User: The target is the THUMP domain of a probable tRNA sulfurtransferase from Clostridium botulinum.

Target sequence: NESIKRLSNVFGVSEVAVVDVVEIDMDSIKKSSLEKLIEAEGKTFKVSTNRANKNFEGNSTDISRDIGAYILSNYNDEMNVDVKTPDILINVEIRNKNAYVWSNK

Starting nanobody: EVQLVESGGGLVQAGGSLRLFCAASGFTVSDYIMAWLRQAPGKRREWVALILINGDTIYAKSVKDRFTISRDNAKNTVSLQMNSLKPEDTAIYFCAKIRLSLGLRASSWGQGTQVTVSS

In silico complex, binder last:
Amino acid sequence: NESIKRLSNVFGVSEVAVVDVVEIDMDSIKKSSLEKLIEAEGKTFKVSTNRANKNFEGNSTDISRDIGAYILSNYNDEMNVDVKTPDILINVEIRNKNAYVWSNK
Amino acid sequence: EVQLVESGGGLVQAGGSLRLFCAASGFTVSDYIMAWLRQAPGKRREWVALILINGDTIYAKSVKDRFTISRDNAKNTVSLQMNSLKPEDTAIYFCAKIRLSLGLRASSWGQGTQVTVSS
Repeated sequence: NESIKRLSNVFGVSEVAVVDVVEIDMDSIKKSSLEKLIEAEGKTFKVSTNRANKNFEGNSTDISRDIGAYILSNYNDEMNVDVKTPDILINVEIRNKNAYVWSNK
Repeated sequence: EVQLVESGGGLVQAGGSLRLFCAASGFTVSDYIMAWLRQAPGKRREWVALILINGDTIYAKSVKDRFTISRDNAKNTVSLQMNSLKPEDTAIYFCAKIRLSLGLRASSWGQGTQVTVSS
């Protein structure tokens, strides 16, 4: 059930976090995660993964690292990971049918 | 000096196709994330298509499966093929060089090219 979806190319999503619903594969999750950074403003980020689907390969830490590496590999400027006080927190939740990606910014 | 010059816009009937071109100078397009953005009258500028440094592409859901972004590294250009055009695609289209740490607001972009889709 996809109760709230908002497809927006506009910055400043301020009320409820706009959640992307994507396929449960790393390519879809990585691209959605990078999309959130393009829509945000900041020099540091952190990826936080909750793997509710235990059949999805990899633990949450490895998944977060892989997403972060994908993001950094597509930069030609200064974007850094900050685990304590990131400018942008990217949240990933992997469930049985879909994955959900959103940012706090 | 960084310059981006968009071209290829025009008037087209709904359901039609159009191809936009972006000529870049002062930098190499394959070294950056390149984007097409659009701004309709009275609306905020929004991104519609991205091509990443590694060549992956990302599309806004409103244009996915209808628009295709590509780049030609030999010509230092970026293109946007737009198919199945709708009146809501009417906008000024801009080519942009994206710096992720600065977001869309601080990106460099050209003067734009007008696309008008008649019903």

Advisor: Every structure and outcome here comes from a computed prediction and its interface score, and none is confirmed by experiment.

User: With each chain numbered sequentially, what does L50V+I58F+R105L do to the nanobody?

Advisor: The modelled interaction gets much weaker. In the parent sequence, L50 rests against target I38, I58 lies along target K31, and R105 forms a salt bridge with target E41. Leucine cannot keep that charge pair, but the variant has no reliable placement, so the three effects cannot be separated.

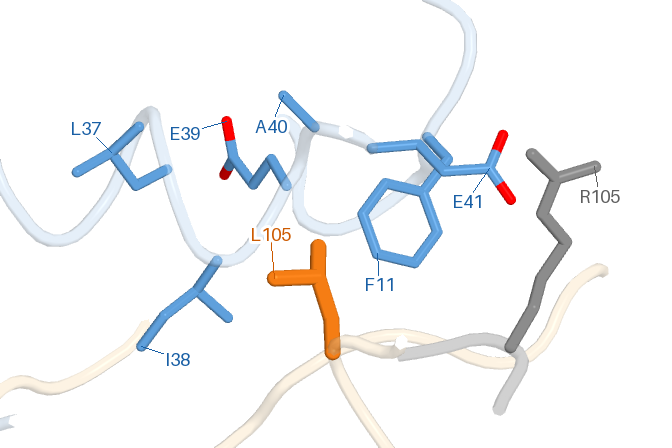
R105L overlaid on the parent pose near target E39, A40 and E41, with the old side chain gray, the new one orange and target residues blue. These views use one predicted model apiece and draw its polar contacts as dashes; a bond that most other predictions lack is treated as absent in the text.

User: What about I58W+S101N?

Advisor: It is far inferior by the score, and its position on the target is uncertain. Tryptophan may be too bulky where I58 meets target K31, or asparagine may disturb the fit of S101, which touches target K43 and hydrogen bonds to target D77.

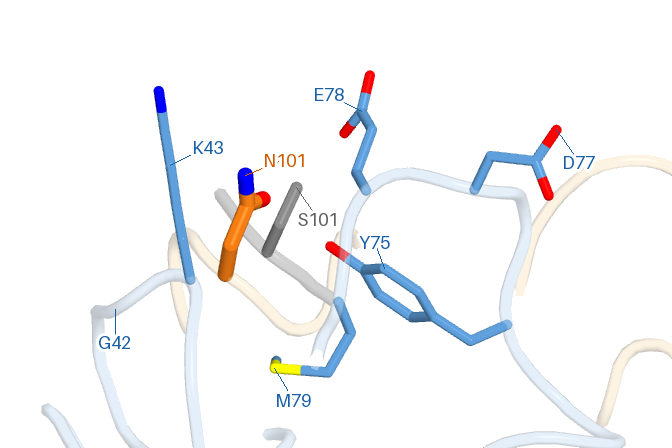
S101N beside target K43, D77 and E78.

User: And L50H+D56R?

Advisor: This variant is also far inferior by the score, with no dependable pose. Histidine puts a polar ring where L50 meets hydrophobic target I38. Arginine could relieve the repulsion between D56 and target D27, but it brings positive charge next to target K31 and may cost the hydrogen bond to target Y70.

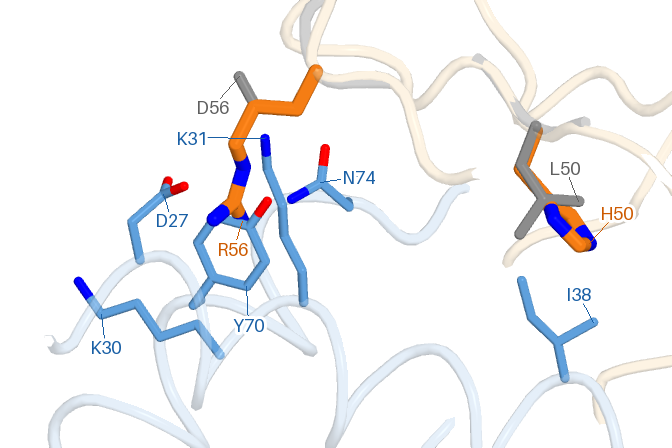
L50H+D56R overlaid on the parent pose, with target D27, K31, I38 and Y70.

User: How does Y32A fare alone?

Advisor: The modelled interaction gets weaker. Y32 leans on target N76, whereas alanine finds no lasting partner, and the binder shifts. Binder W47 and I58 gain contacts along the target helix, but the hydrogen bonds from D31 to target N76 and from W47 to target E39 disappear, as does the contact of L52 with target L34. The larger side chain may help set the binder's orientation.

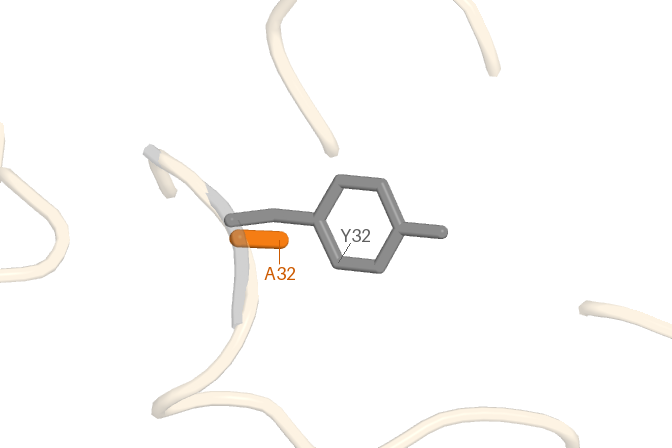
Y32A, with the parent binder overlaid on the new pose and no target residue near enough to draw.

User: What happens with I53S+D56W+L100Y?

Advisor: The modelled interaction becomes far weaker. All three positions touch the target in the parent sequence: I53 at N74 and Y75, D56 at K31 and Y70, and L100 at I38 and Y75. Serine removes nonpolar surface and the two aromatic rings add bulk, but without a trustworthy pose the cause stays open.

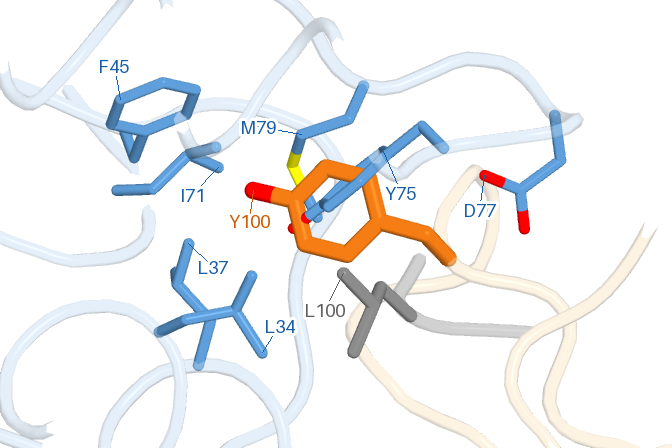
L100Y overlaid on the parent pose among target L34, L37, Y75 and M79.

User: And I58E+L100G+S101D?

Advisor: By the score it is far inferior, and no clear binding mode emerges. Glutamate replaces a hydrophobic contact with target K31, glycine removes the side chain touching target I38 and Y75, and aspartate puts negative charge by target D77. Repulsion is plausible, though no change is isolated here.

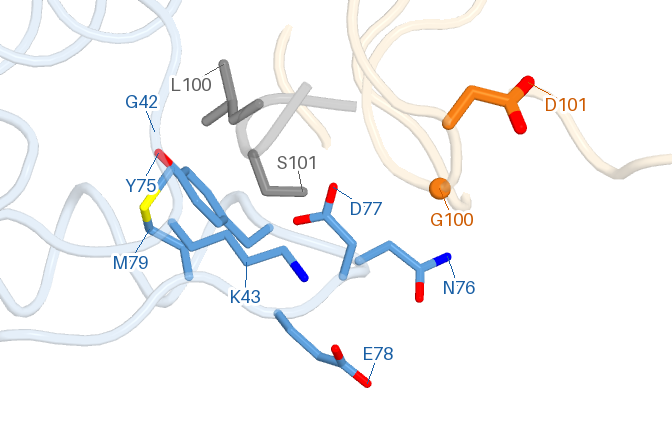
L100G+S101D overlaid on the parent pose near target K43, Y75 and D77.

User: What does L52N do?

Advisor: It greatly weakens the modelled interaction. L52 nestles against target L34, Y70 and N74, and with asparagine the binder no longer docks convincingly. Since the two side chains are similar in size, this patch probably needs leucine's nonpolar character.

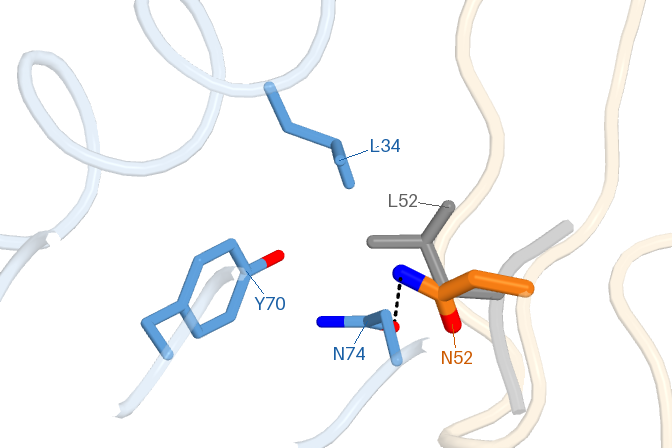
L52N with target L34, Y70 and N74.

User: How about L52Y+T57F?

Advisor: That variant is far inferior by the score and cannot be placed reliably. Tyrosine may overfill the space by target L34, Y70 and N74. However, phenylalanine also adds a large ring where T57 only grazes target K31, so either change could be responsible.

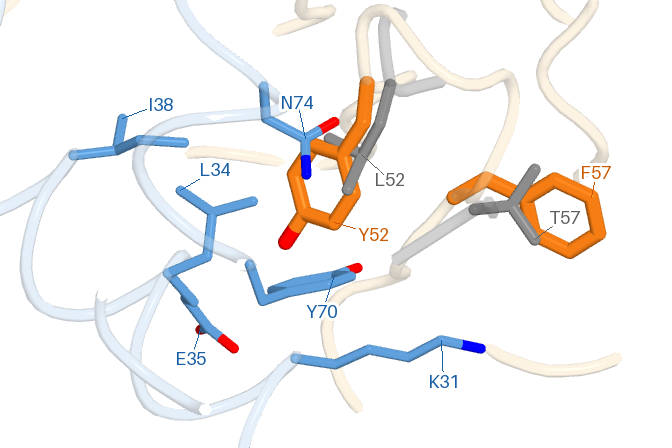
L52Y+T57F near target K31, L34, Y70 and N74.

User: What comes of D31S+R99N+L102E?

Advisor: The score is about the same, and the parent sequence stays. Binder position 31 keeps its backbone hydrogen bond to target N76, and position 102 still only brushes target E41. N99 gives up the salt bridge from R99 to target D77, suggesting that this pair matters little, unless the other changes compensate.

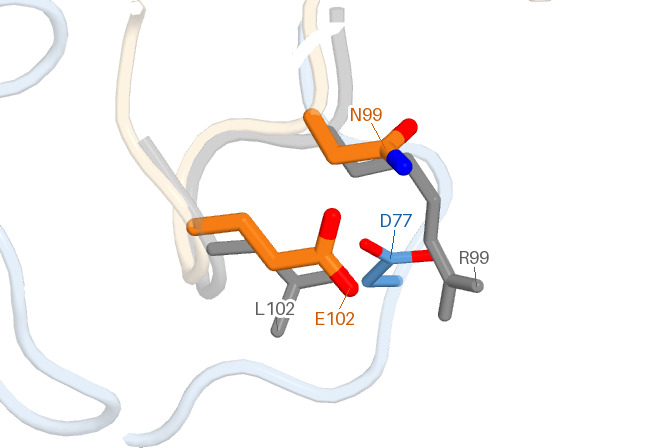
R99N+L102E with target D77.

User: And L100G by itself?

Advisor: It is superior by the score and becomes the parent sequence. Leucine's packing against target I38 and Y75 gives way to glancing contact with target Y75, D77 and E78. The contacts do not explain the gain, though glycine may let CDR3 settle more comfortably. The earlier loss with I58E+L100G+S101D therefore seems to involve the acidic changes.

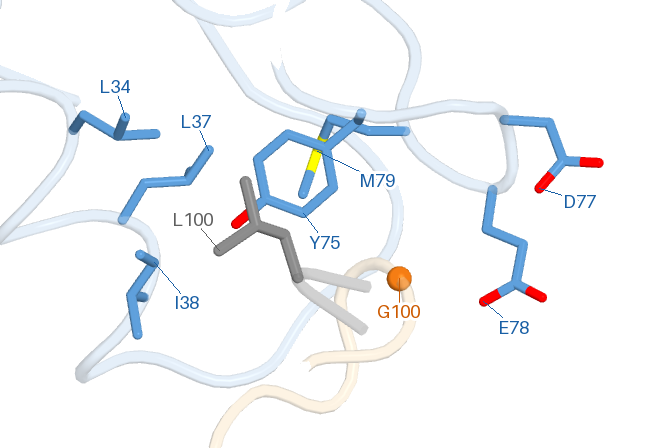
L100G among target I38, Y75, D77 and E78.

User: On that background, what does S101R do?

Advisor: The modelled interaction gets much weaker. Arginine still touches target K43, as serine does, but now sets two positive charges side by side. That repulsion likely outweighs the new packing of binder W47 against target E39.

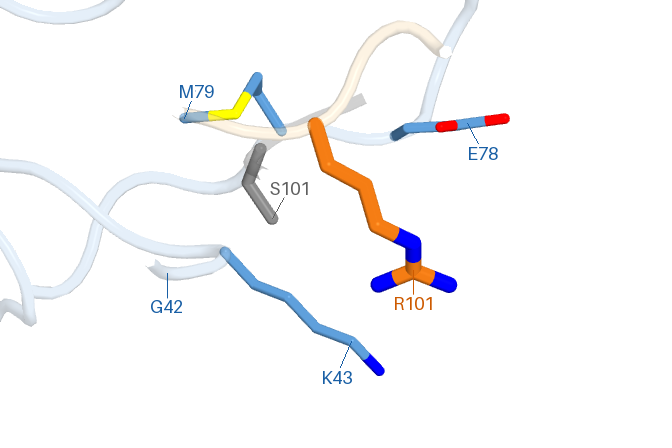
S101R beside target G42, K43 and E78.

User: What about S107A?

Advisor: It is inferior by the score. Neither residue makes a lasting contact with the target, so the interface offers no direct explanation. An effect on the shape of CDR3 is possible.

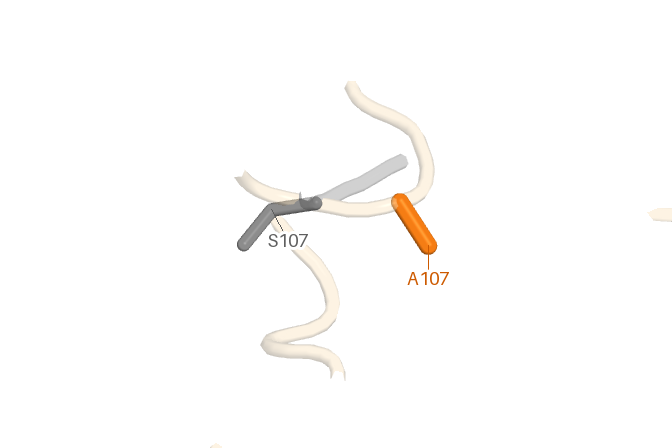
S107A, with no target residue close enough to show.

User: How does I53K+L104G turn out?

Advisor: The modelled interaction gets stronger, and both changes enter the parent sequence. K53 keeps the backbone hydrogen bond and packing with target N74, and trades contact with target Y75 for a hydrogen bond to target N76. G104 loses leucine's contact with target I38, and S101 leaves target K43. Meanwhile, binder I98 reaches target I38, G100 makes a backbone hydrogen bond to target Y75, and the main chain of L102 pairs with that of target I38. A more flexible CDR3 may fit better, but the credit cannot be divided.

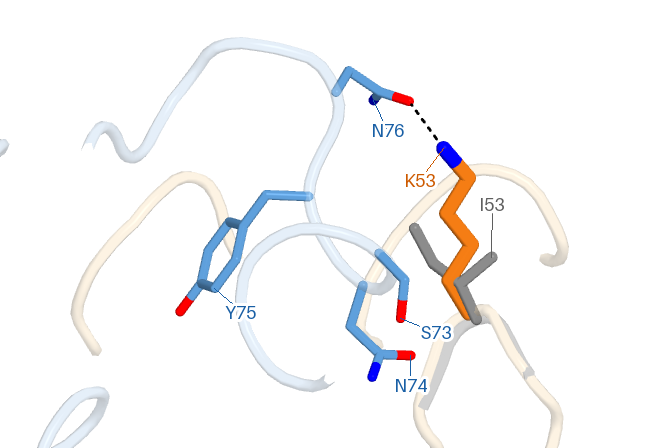
I53K beside target N74, Y75 and N76.

User: And I33Y+K53R?

Advisor: This is far inferior by the score, with no credible pose. I33 sits against target I38, N74 and Y75, where tyrosine may not fit. Arginine preserves the charge of K53 but could alter its hydrogen bond to target N76, so neither change is cleared.

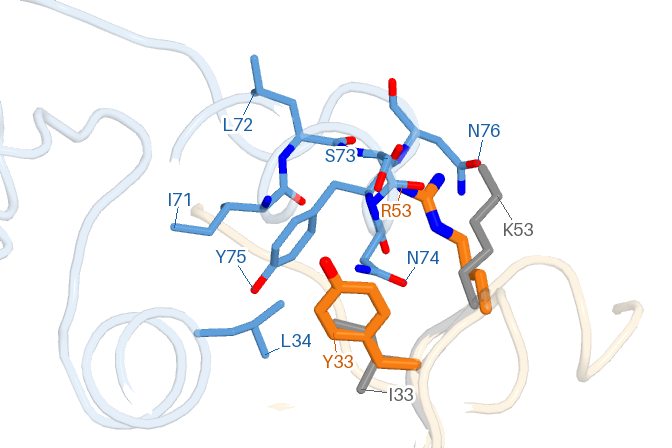
I33Y+K53R overlaid on the parent pose near target L34, N74, Y75 and N76.

User: What does D31L+R99S+S101T give?

Advisor: A variant superior by the score, which is carried forward as the parent sequence. T101 keeps the hydrogen bond that S101 now makes to the backbone of target A40 and adds packing against target I38 and A40, plausibly through its extra methyl group. L31 retains the backbone hydrogen bond to target N76. S99 drops arginine's salt bridge, by now with target E78, and binder L50 and I98 lose touch with target I38. Threonine is an appealing explanation, but it is not tested alone.

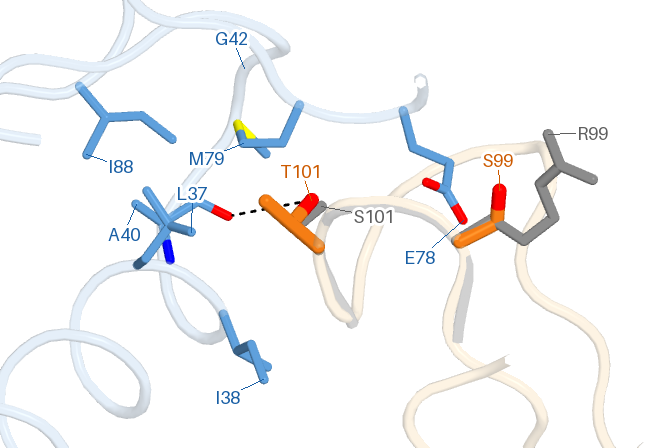
R99S+S101T with target I38, A40 and E78.

User: What is the effect of Y32N?

Advisor: The modelled interaction is essentially unchanged, so Y32 stays. Tyrosine now only skims target N76 and E78, while asparagine hydrogen bonds to N76. Binder I58 also gains contact with target E35, and D56 is no longer close to target D27, yet these apparent benefits bring no net advantage.

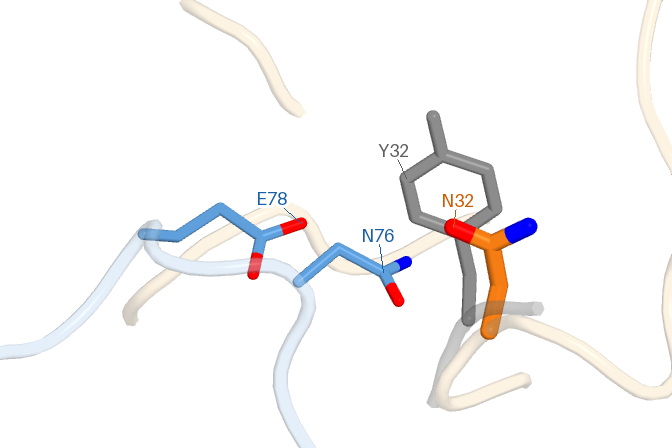
Y32N with target N76 and E78.

User: And I33W?

Advisor: The modelled interaction gets far weaker, and the docking becomes uncertain. The space that I33 occupies between target I38, N74 and Y75 is probably too tight for a large ring, which also fits the result for I33Y+K53R.

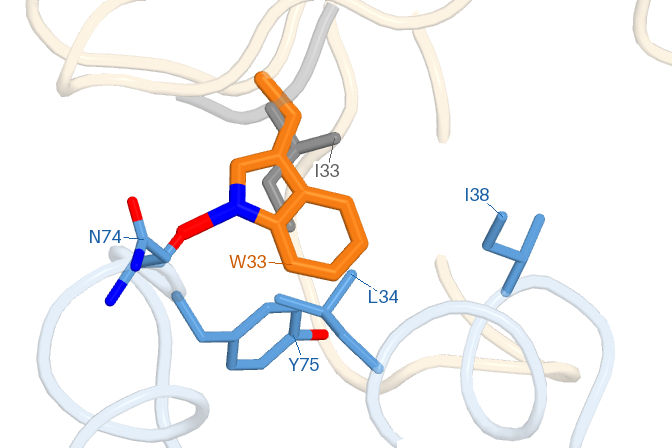
I33W among target L34, I38, N74 and Y75.

User: How does L31S+N54D+T101R compare?

Advisor: It is far inferior by the score. S31 keeps the backbone bond to target N76, but D54 loses asparagine's hydrogen bond and close packing with target N74. R101 exchanges the contact with target I38 and the hydrogen bond to target A40 for a salt bridge with target E41. Elsewhere, binder R44 pairs with target E39, and W47 and L50 replace I33 against target I38, while the hydrogen bonds from W47 to target E39 and from G100 to target Y75 vanish. The new salt bridges apparently cannot make up for the disturbed fit.

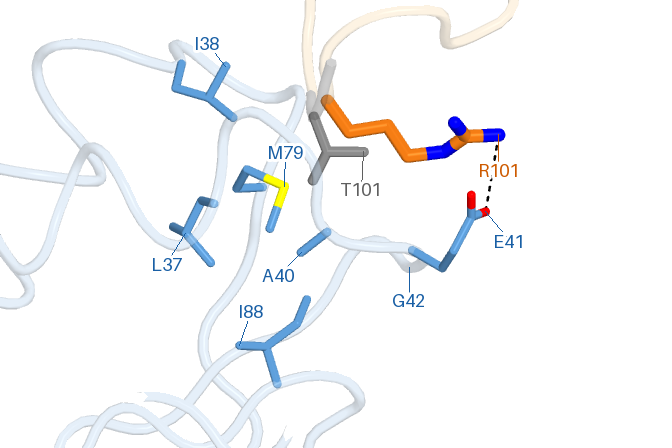
T101R near target I38, A40 and E41.

User: What about L31V?

Advisor: It is level with the parent sequence by the score, so L31 remains. The backbone hydrogen bond to target N76 persists, as it does with aspartate and serine, suggesting that the side chain matters little here.

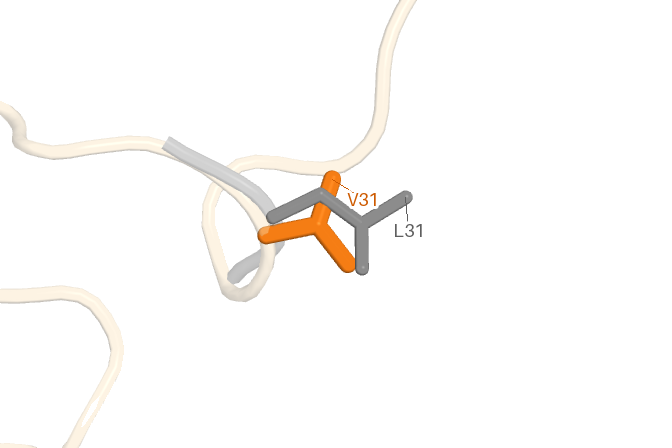
L31V, with no target residue within drawing range.

User: Which design is best overall?

Advisor: The one carrying D31L+I53K+R99S+L100G+S101T+L104G. It is far superior to the start by the score, and its interface is predicted with confidence.

Final sequence: EVQLVESGGGLVQAGGSLRLFCAASGFTVSLYIMAWLRQAPGKRREWVALILKNGDTIYAKSVKDRFTISRDNAKNTVSLQMNSLKPEDTAIYFCAKISGTLGGRASSWGQGTQVTVSS

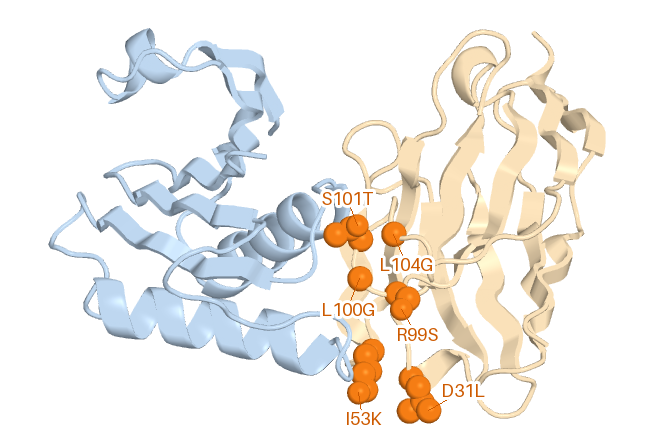
The whole final complex, with the target pale blue, the binder pale orange and side chains that differ from the start as orange spheres.

User: What does this target want from a binder?

Advisor: The predictions favor medium-sized aliphatic side chains at binder I33 and L52, covering the patch formed by target L34, I38, Y70, N74 and Y75. Around them, K53 and N54 hydrogen bond to target N74, while K53 and the backbone at position 31 engage target N76. Binder D56, T57 and I58 meet target K31, with D56 also bonding to target Y70, and framework W47 reaches target E35 and E39.

In CDR3, the predictions favor compact residues: G100 and, as parts of combined changes, T101 and G104. With L102, this loop makes hydrogen bonds involving backbone atoms to target I38, A40 and Y75. The predictions disfavor large rings at binder position 33, asparagine and possibly tyrosine at 52, and arginine at 101. Every variant replacing L50, D56 or I58 also fares poorly, though always alongside other changes. Overall, they favor a snug fit and backbone hydrogen bonds over additional salt bridges.